The target is the DNA starvation/stationary phase protection protein from Pseudomonadota.

Target sequence: MTNSNIIQTLESVLANSYAIAIKTQNYHWNVTGPNFKQLHLLFEEQYNEILVAIDNVAERIRTLGEKVDGNLSFYKENSKYKPGNQNLSDKEMIQDLINDNDLLSNDLADFIKIAQEGGDEGTADLYIQRLQIHQKASWMLKSSL

Starting minibinder sequence: GMTEKEKEKRAVRRALGQAVIKQTEFFKRKRENGGSYTPEDEEYLAYLQAQEDEANAWLKENQ

Here is the predicted structure of the unmutated complex.
């Protein structure tokens, strides 16, 4: 079986997507400032989109024949993103989320290559779609600065 | 064997992937180097965006 590298990329995307979703939700709860309403709604929209995507990523792992580790400890250990800081200003929260979305986009670009080289067009397509969404998310956040 | 339609869809998805990868790598380089966008950079981004738009339009029509 040559799927192990592709599974590892899916597990990385799963864990990091949870990390971004949780941080974005934290900031949805805690953001203040002159643009509160717009940011409150934007962060809610973005973390909800990621939560739906998490299910898709987990189900791709299952489709490829592997069990999914659905435990918080696994996500914490396999995520490279730092926890959110609810005491940040609105601009600092926005910049933190920009950085996270951009880091995941960089990973997805690399992971598309891995999936294509492994002949897994379904996983590559999933990553292409995720990459476009995270780039748009970053653009929306940058436009809110 | 893939059918001709399946080969075309795969080619379009790979073209989309290449455009999005190149775009991501461009943004990474600019972020790391701190440079302003030149007119050549803007032309390159417009070219990549056109490739993404074309591929996405084709995929939407051929779902």
């Amino acid at each position: 079986m040559t799927n192990s590298n592709i599974i590892q990329t899916l597990e990385s995307v799963l864990a990091n997507s949870y990390a971004i979703a949780i941080k974005t939700q934290n900031y949805h709860w805690n953001v203040t400032g002159p643009n509160f309403k717009q940011l409150h709604l934007l962060f809610e929209e973005q973390y909800n989109e990621i939560l739906v995507a998490i299910d898709n990523v987990a189900e791709r792992i299952r489709t490829l024949g592997e069990k999914v580790d659905g435990n918080l400890s696994f996500y914490k250990e396999n995520s490279k993103y730092k926890p959110g800081n609810q005491n940040l200003s609105d601009k600092e929260m926005i910049q933190d989320l920009i950085n996270d979305n951009d880091l995941l986009s960089n990973d997805l670009a690399d992971f598309i290559k891995i999936a294509q080289e492994g002949g897994d067009e379904g996983t590559a397509d999933l990553y292409i779609q995720r990459l476009q969404i995270h780039q748009k998310a970053s653009w929306m956040l940058k436009s809110s600065l | 064997g893939m059918t001709e339609k399946e080969k075309e869809k795969r080619a379009v998805r790979r073209a989309l992937g290449q455009a999005v990868i190149k775009q991501t790598e461009f943004f990474k380089r600019k972020r790391e180097n701190g440079g302003s966008y030149t007119p050549e950079d803007e032309e390159y981004l417009a070219y990549l965006q056109a490739q993404e738009d074309e591929a996405n339009a084709w995929l939407k029509e051929n779902q």

All structures and binding outcomes described here are computed predictions, not measurements.

The first design changes binder arginine 14 to tyrosine, glutamine 18 to threonine and asparagine 56 to serine. In its parent, the starting binder, these respectively form a salt bridge with target Glu121, graze Gln116 and hydrogen-bond to Gln132. It would seem that the substitutions leave predicted affinity far lower. No reliable binding mode emerges, perhaps because two polar links are disturbed at once. The parent stays until a design improves on it.

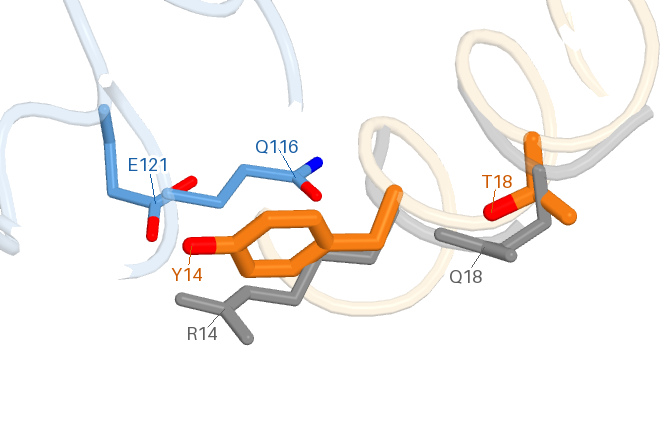
Arginine 14 to tyrosine and glutamine 18 to threonine, with old side chains gray, new ones orange, and target Gln116 and Glu121 blue. Each close-up shows one of several predicted models, with close polar atoms joined by dashes; the discussion ignores those that don't recur across predictions.

Arginine 10 to asparagine alters a salt-bridge partner of target Glu121, while leucine 16 to threonine alters a side chain resting on Ile128 and Gln132. The pair is worth a look, because it severely impairs predicted binding. Asparagine lacks the charge, and threonine probably covers less of the hydrophobic isoleucine.

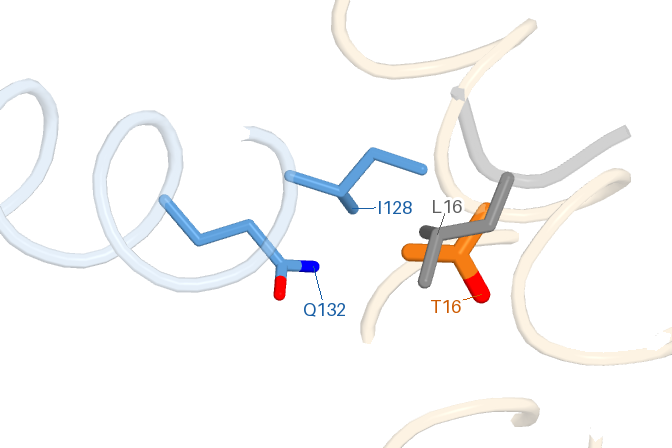
Leucine 16 to threonine, beside target Ile128 and Gln132.

Next come valine 20 to leucine and arginine 31 to glutamate. The valine lies against target Leu131 and Gln132, and the arginine pairs with Asp102. Predicted affinity after these substitutions: improved. The binder's Leu20 keeps the same partners, its Glu31 faces a like charge, and its Thr24 loses contact with target Ser105. Fuller packing by leucine plausibly outweighs the repulsion, although neither change is tested alone. This design becomes the parent.

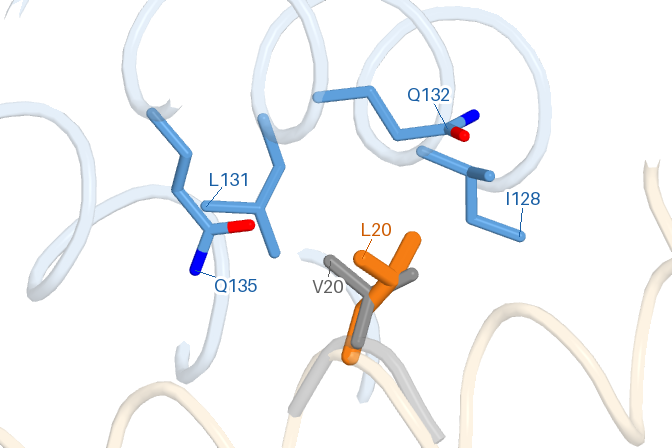
Valine 20 to leucine, among target Ile128, Leu131, Gln132 and Gln135.

Arginine 14 to proline and phenylalanine 27 to leucine affect a salt bridge with target Glu121 and a faint contact with Gln135. They appear to leave predicted affinity much lower. Proline is the likelier cause, since it removes the charge and tends to break helices.

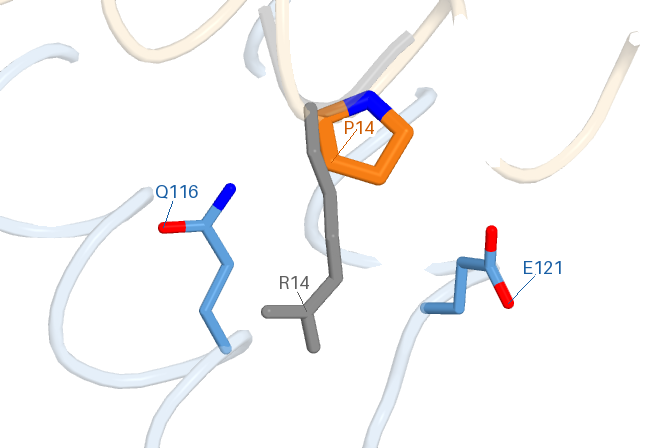
Arginine 14 to proline, near target Gln116 and Glu121.

Another design combines arginine 13 to glutamate, leucine 16 to glutamine and threonine 24 to phenylalanine. On the target, the arginine pairs with Asp125, the leucine covers Ile128 and Gln132, and the threonine meets Asn106 and Ala109 while hydrogen-bonding to Gln135. The combination merits attention because it greatly weakens modelled binding. Charge repulsion, lost hydrophobic contact and crowding could each contribute.

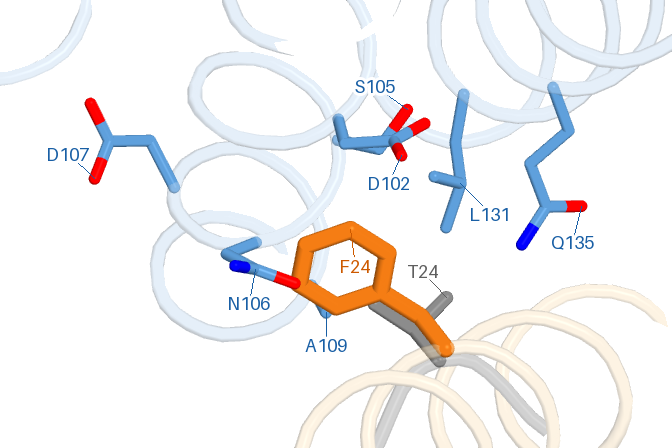
Threonine 24 to phenylalanine, facing target Asn106, Ala109 and Gln135.

Arginine 13 to histidine again changes the partner of target Asp125, and isoleucine 21 to tryptophan enlarges a residue seated against target Ala109, Ile112 and Lys113. Expected affinity afterward: sharply reduced. The tryptophan ring may be too large for that seat, though there is no dependable complex to confirm this.

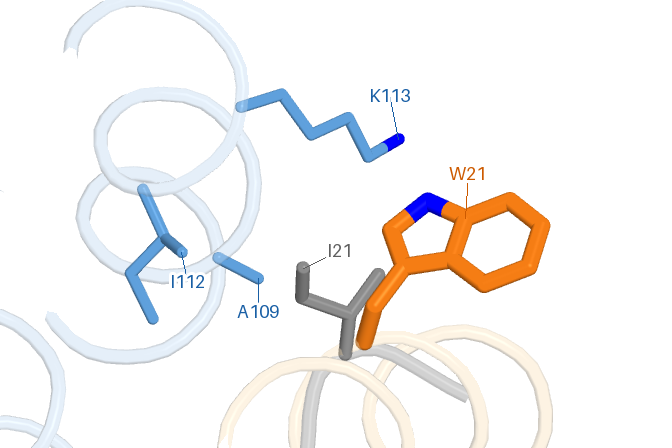
Isoleucine 21 to tryptophan, by target Ala109, Ile112 and Lys113.

Glycine 17 to leucine, leucine 20 to isoleucine and glutamine 23 to asparagine follow together. The old residues respectively brush target Ile128, rest on Leu131 and Gln132, and just reach Gln135. It would seem that predicted affinity ends up far lower. A leucine where there was no side chain may hold the helices apart.

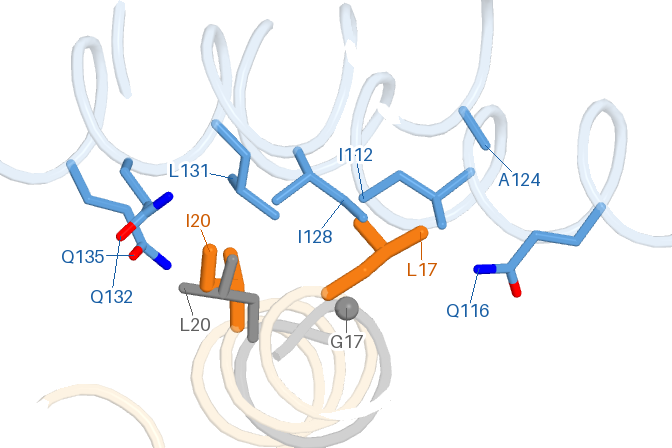
Leucine 20 to isoleucine and glycine 17 to leucine, near target Ile128, Leu131 and Gln132.

Leucine 20 to alanine, glutamate 25 to aspartate and phenylalanine 27 to glutamate alter packing on target Leu131 and Gln132, a salt bridge with Lys113 and a light touch on Gln135. The set is instructive because it badly impairs predicted binding. Alanine probably leaves a gap, and aspartate may fall short of the lysine.

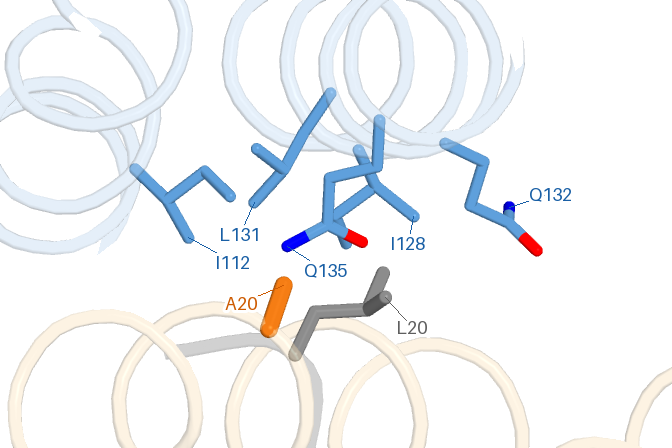
Leucine 20 to alanine, opposite target Ile128, Leu131 and Gln132.

The next substitutions are threonine 24 to tryptophan, lysine 28 to leucine and asparagine 56 to histidine. The threonine and asparagine hydrogen-bond to target Gln135 and Gln132, and the lysine leans on Asn106. Computed affinity after the changes: greatly reduced. Both hydrogen bonds are at risk, and tryptophan may not fit beside target Ala109.

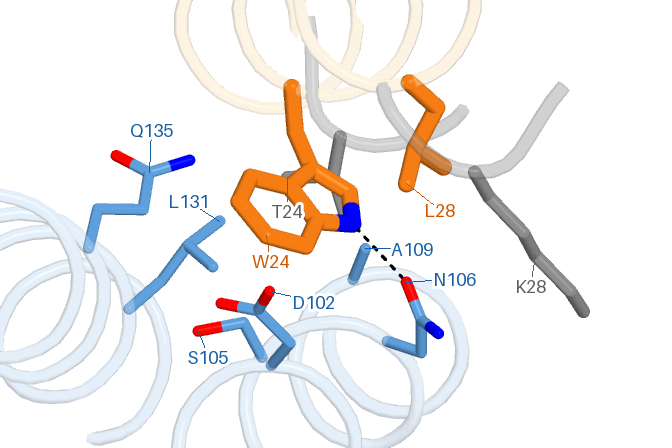
Threonine 24 to tryptophan and lysine 28 to leucine, near target Asn106, Ala109 and Gln135.

Arginine 10 to lysine keeps a positive charge by target Glu121, while isoleucine 21 to aspartate replaces the residue against Ala109, Ile112 and Lys113. Together they seem to leave predicted affinity much lower. Burying a carboxylate on a largely nonpolar patch is the likely cost, because it must shed its water.

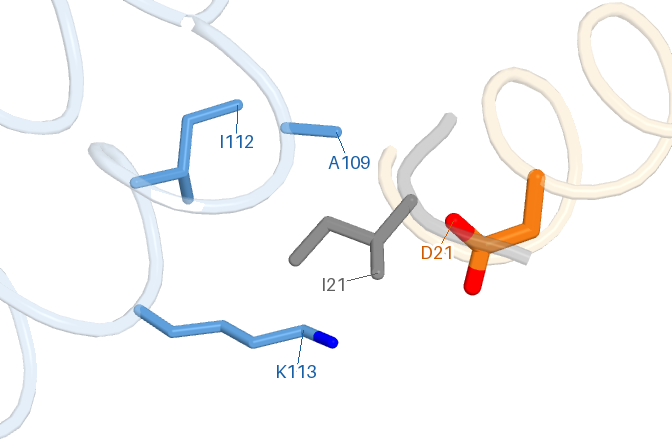
Isoleucine 21 to aspartate, beside target Ala109, Ile112 and Lys113.

Leucine 16 to tyrosine, threonine 24 to alanine and lysine 28 to serine come next. The leucine contacts target Ile128 and Gln132, and the other two between them cover Asn106, Ala109 and Gln135. This design deserves a look, as it strongly impairs modelled binding. The smaller residues presumably give up packing and a hydrogen bond, while tyrosine may fit poorly.

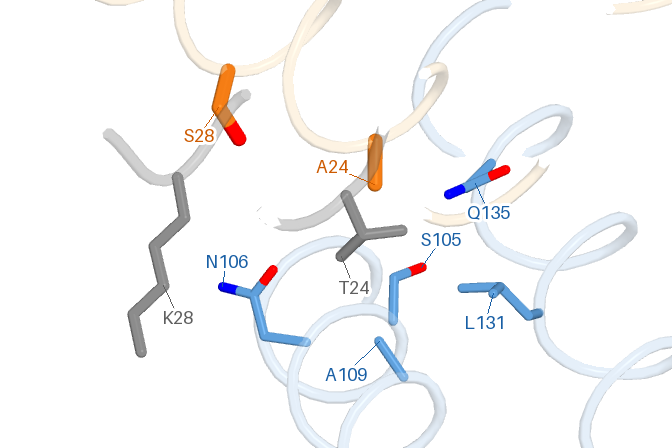
Threonine 24 to alanine and lysine 28 to serine, by target Asn106, Ala109 and Gln135.

Arginine 13 to leucine, isoleucine 21 to histidine and glutamine 23 to methionine involve the salt bridge to target Asp125, the packing around Ile112 and a glancing contact with Gln135. Predicted affinity after these substitutions: far lower. The binder shifts, so that its Leu13 skims target Trp139, Lys142 and Ser143, its Met23 skims target Ala109 and Gln135, and its His21 has no stable partner. Salt bridges to target Glu121 and Lys113 also vanish. Losing the isoleucine may remove an anchor that holds the helix in register.

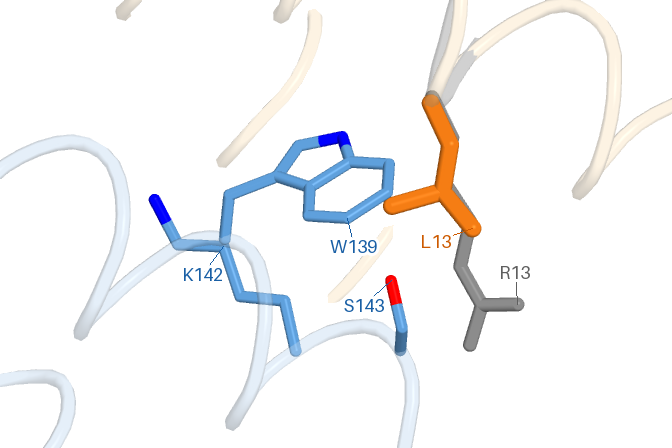
Arginine 13 to leucine, with target Trp139, Lys142 and Ser143.

Glycine 17 to leucine returns, now with threonine 24 to isoleucine. The glycine lies just beside target Ile128, and the threonine hydrogen-bonds to Gln135. It would seem that the pair leaves expected affinity far lower. Crowding at position 17 and loss of the hydroxyl at 24 are both plausible causes.

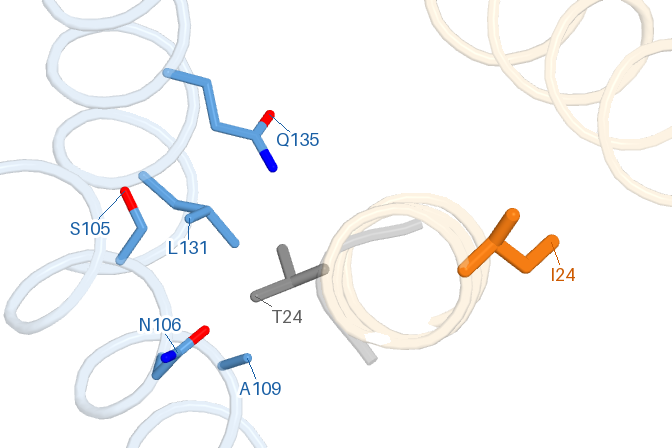
Threonine 24 to isoleucine, near target Asn106, Ala109 and Gln135.

Isoleucine 21 to glutamate and phenylalanine 27 to glutamate place acids where the parent packs around target Ile112 and grazes Gln135. They are worth noting because they severely weaken predicted binding. The nearby target Lys113 apparently cannot compensate for a charge on the nonpolar patch.

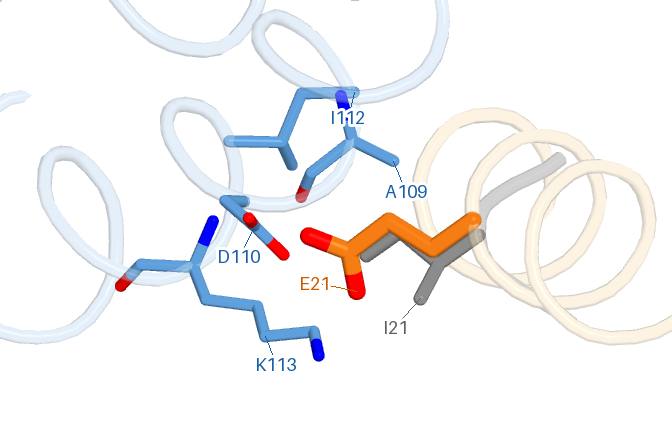
Isoleucine 21 to glutamate, among target Ala109, Asp110, Ile112 and Lys113.

Arginine 14 to lysine, isoleucine 21 to methionine and glutamate 25 to methionine change the partners of target Glu121, the Ile112 patch and Lys113, respectively. Modelled affinity afterward: greatly reduced. Methionine cannot form the salt bridge at position 25, and at 21 its flexible chain may be a poor replacement for branched isoleucine.

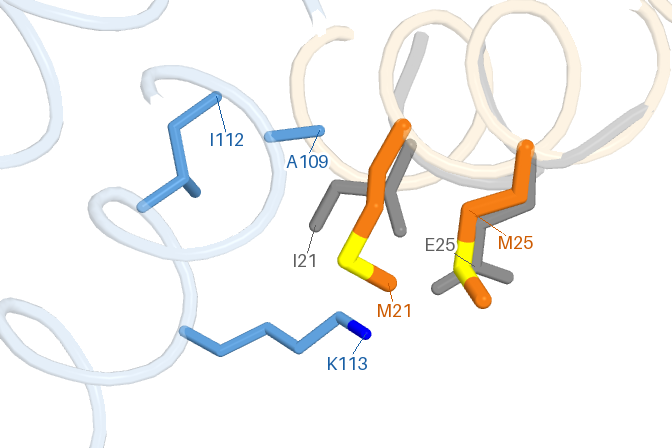
Isoleucine 21 and glutamate 25 to methionine, beside target Ala109, Ile112 and Lys113.

Glutamine 18 to alanine and phenylalanine 27 to lysine replace residues that only brush target Gln116 and Gln135. They appear to leave predicted affinity much lower. Such slight contacts do not explain the loss.

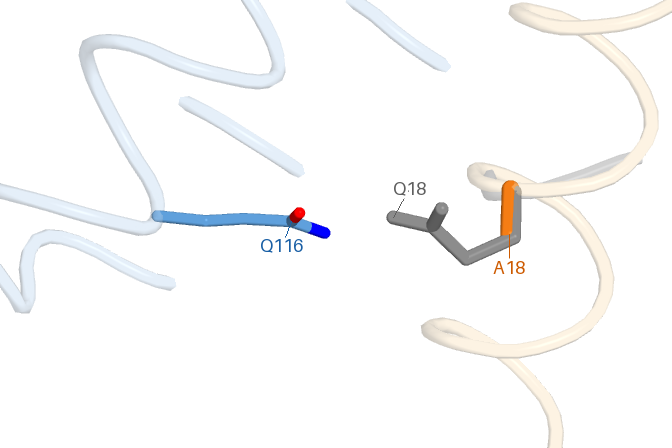
Glutamine 18 to alanine, near target Gln116.

Arginine 13 to tryptophan, glycine 17 to alanine and lysine 30 to leucine are made together. The arginine pairs with target Asp125, the glycine scarcely meets Ile128, and the lysine has no lasting target contact. The design is worth a look, because it improves predicted binding. Binder Trp13 spreads over target Asp125, Ile128 and Gln129, and binder Ala17 settles on that same isoleucine, while the new leucine stays clear of the target. Binder Arg10 gains a salt bridge with target Asp125, although binder Lys28 leaves target Asn106. Better burial of target Ile128 may explain the gain, with alanine small enough to fit where leucine seemingly cannot, but no substitution is isolated. All three pass into the new parent.

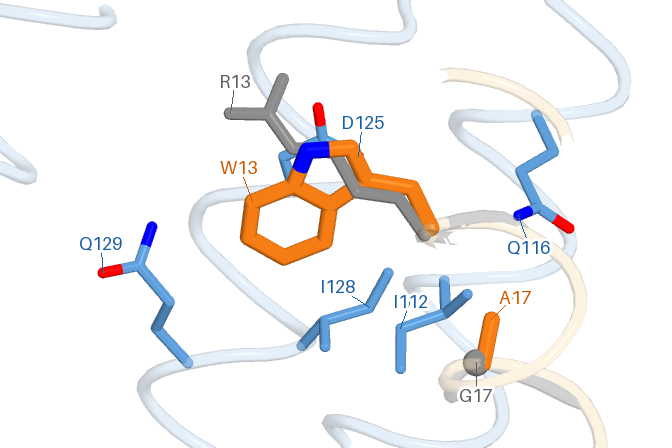
Arginine 13 to tryptophan and glycine 17 to alanine, by target Asp125, Ile128 and Gln129.

Phenylalanine 27 to leucine, glutamate 31 to lysine and glutamate 52 to glutamine follow. In this parent, the phenylalanine rests on target Gln135, binder Glu31 sits near the like-charged target Asp102, and binder Glu52 has no regular target partner. Predicted affinity after these substitutions: improved. Binder Lys31 forms a salt bridge with target Asp102 and a hydrogen bond to Asn99. The leucine only grazes target Gln135, and the glutamine stays out of contact. Binder Lys28 takes over from Thr24 against target Asn106, while binder Glu25 approaches the like-charged target Asp110. Turning repulsion into attraction at position 31 is the likeliest benefit, though the other changes may contribute.

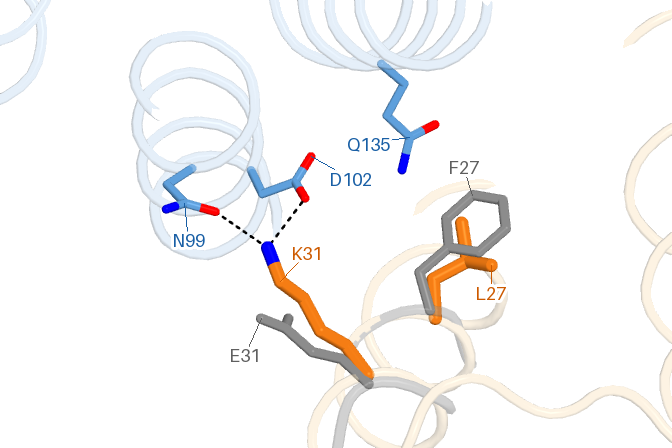
Glutamate 31 to lysine and phenylalanine 27 to leucine, facing target Asn99, Asp102 and Gln135.

This design is the best overall, and is predicted to bind far better than the starting binder: GMTEKEKEKRAVWRALAQALIKQTEFLKRLKENGGSYTPEDEEYLAYLQAQQDEANAWLKENQ

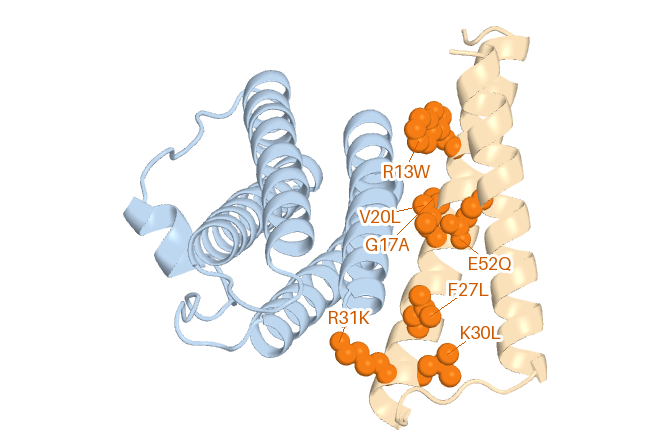
The final complex, with the target pale blue, the binder pale orange and side chains that differ from the start as orange spheres.

The predictions favor a binder helix that lays a nonpolar stripe across target Ala109, Ile112, Ile128 and Leu131. On the binder, that means a broad aromatic at 13, leucines at 16 and 20, a small alanine at 17 and isoleucine at 21. Complementary charges surround the stripe: arginines at 10 and 14 for the acidic patch of target Glu121 and Asp125, glutamate at 25 for target Lys113, and lysine at 31 for target Asp102. Binder Gln23 and Thr24 hydrogen-bond to target Gln135, and Asn56, on the binder's second helix, does so to target Gln132.

The predictions disfavor designs with charge or rings at 21, leucine at 17, polar residues at 16, replacements for threonine at 24, or proline within the binding helix. Because every design combines substitutions, these preferences for individual positions remain inferences.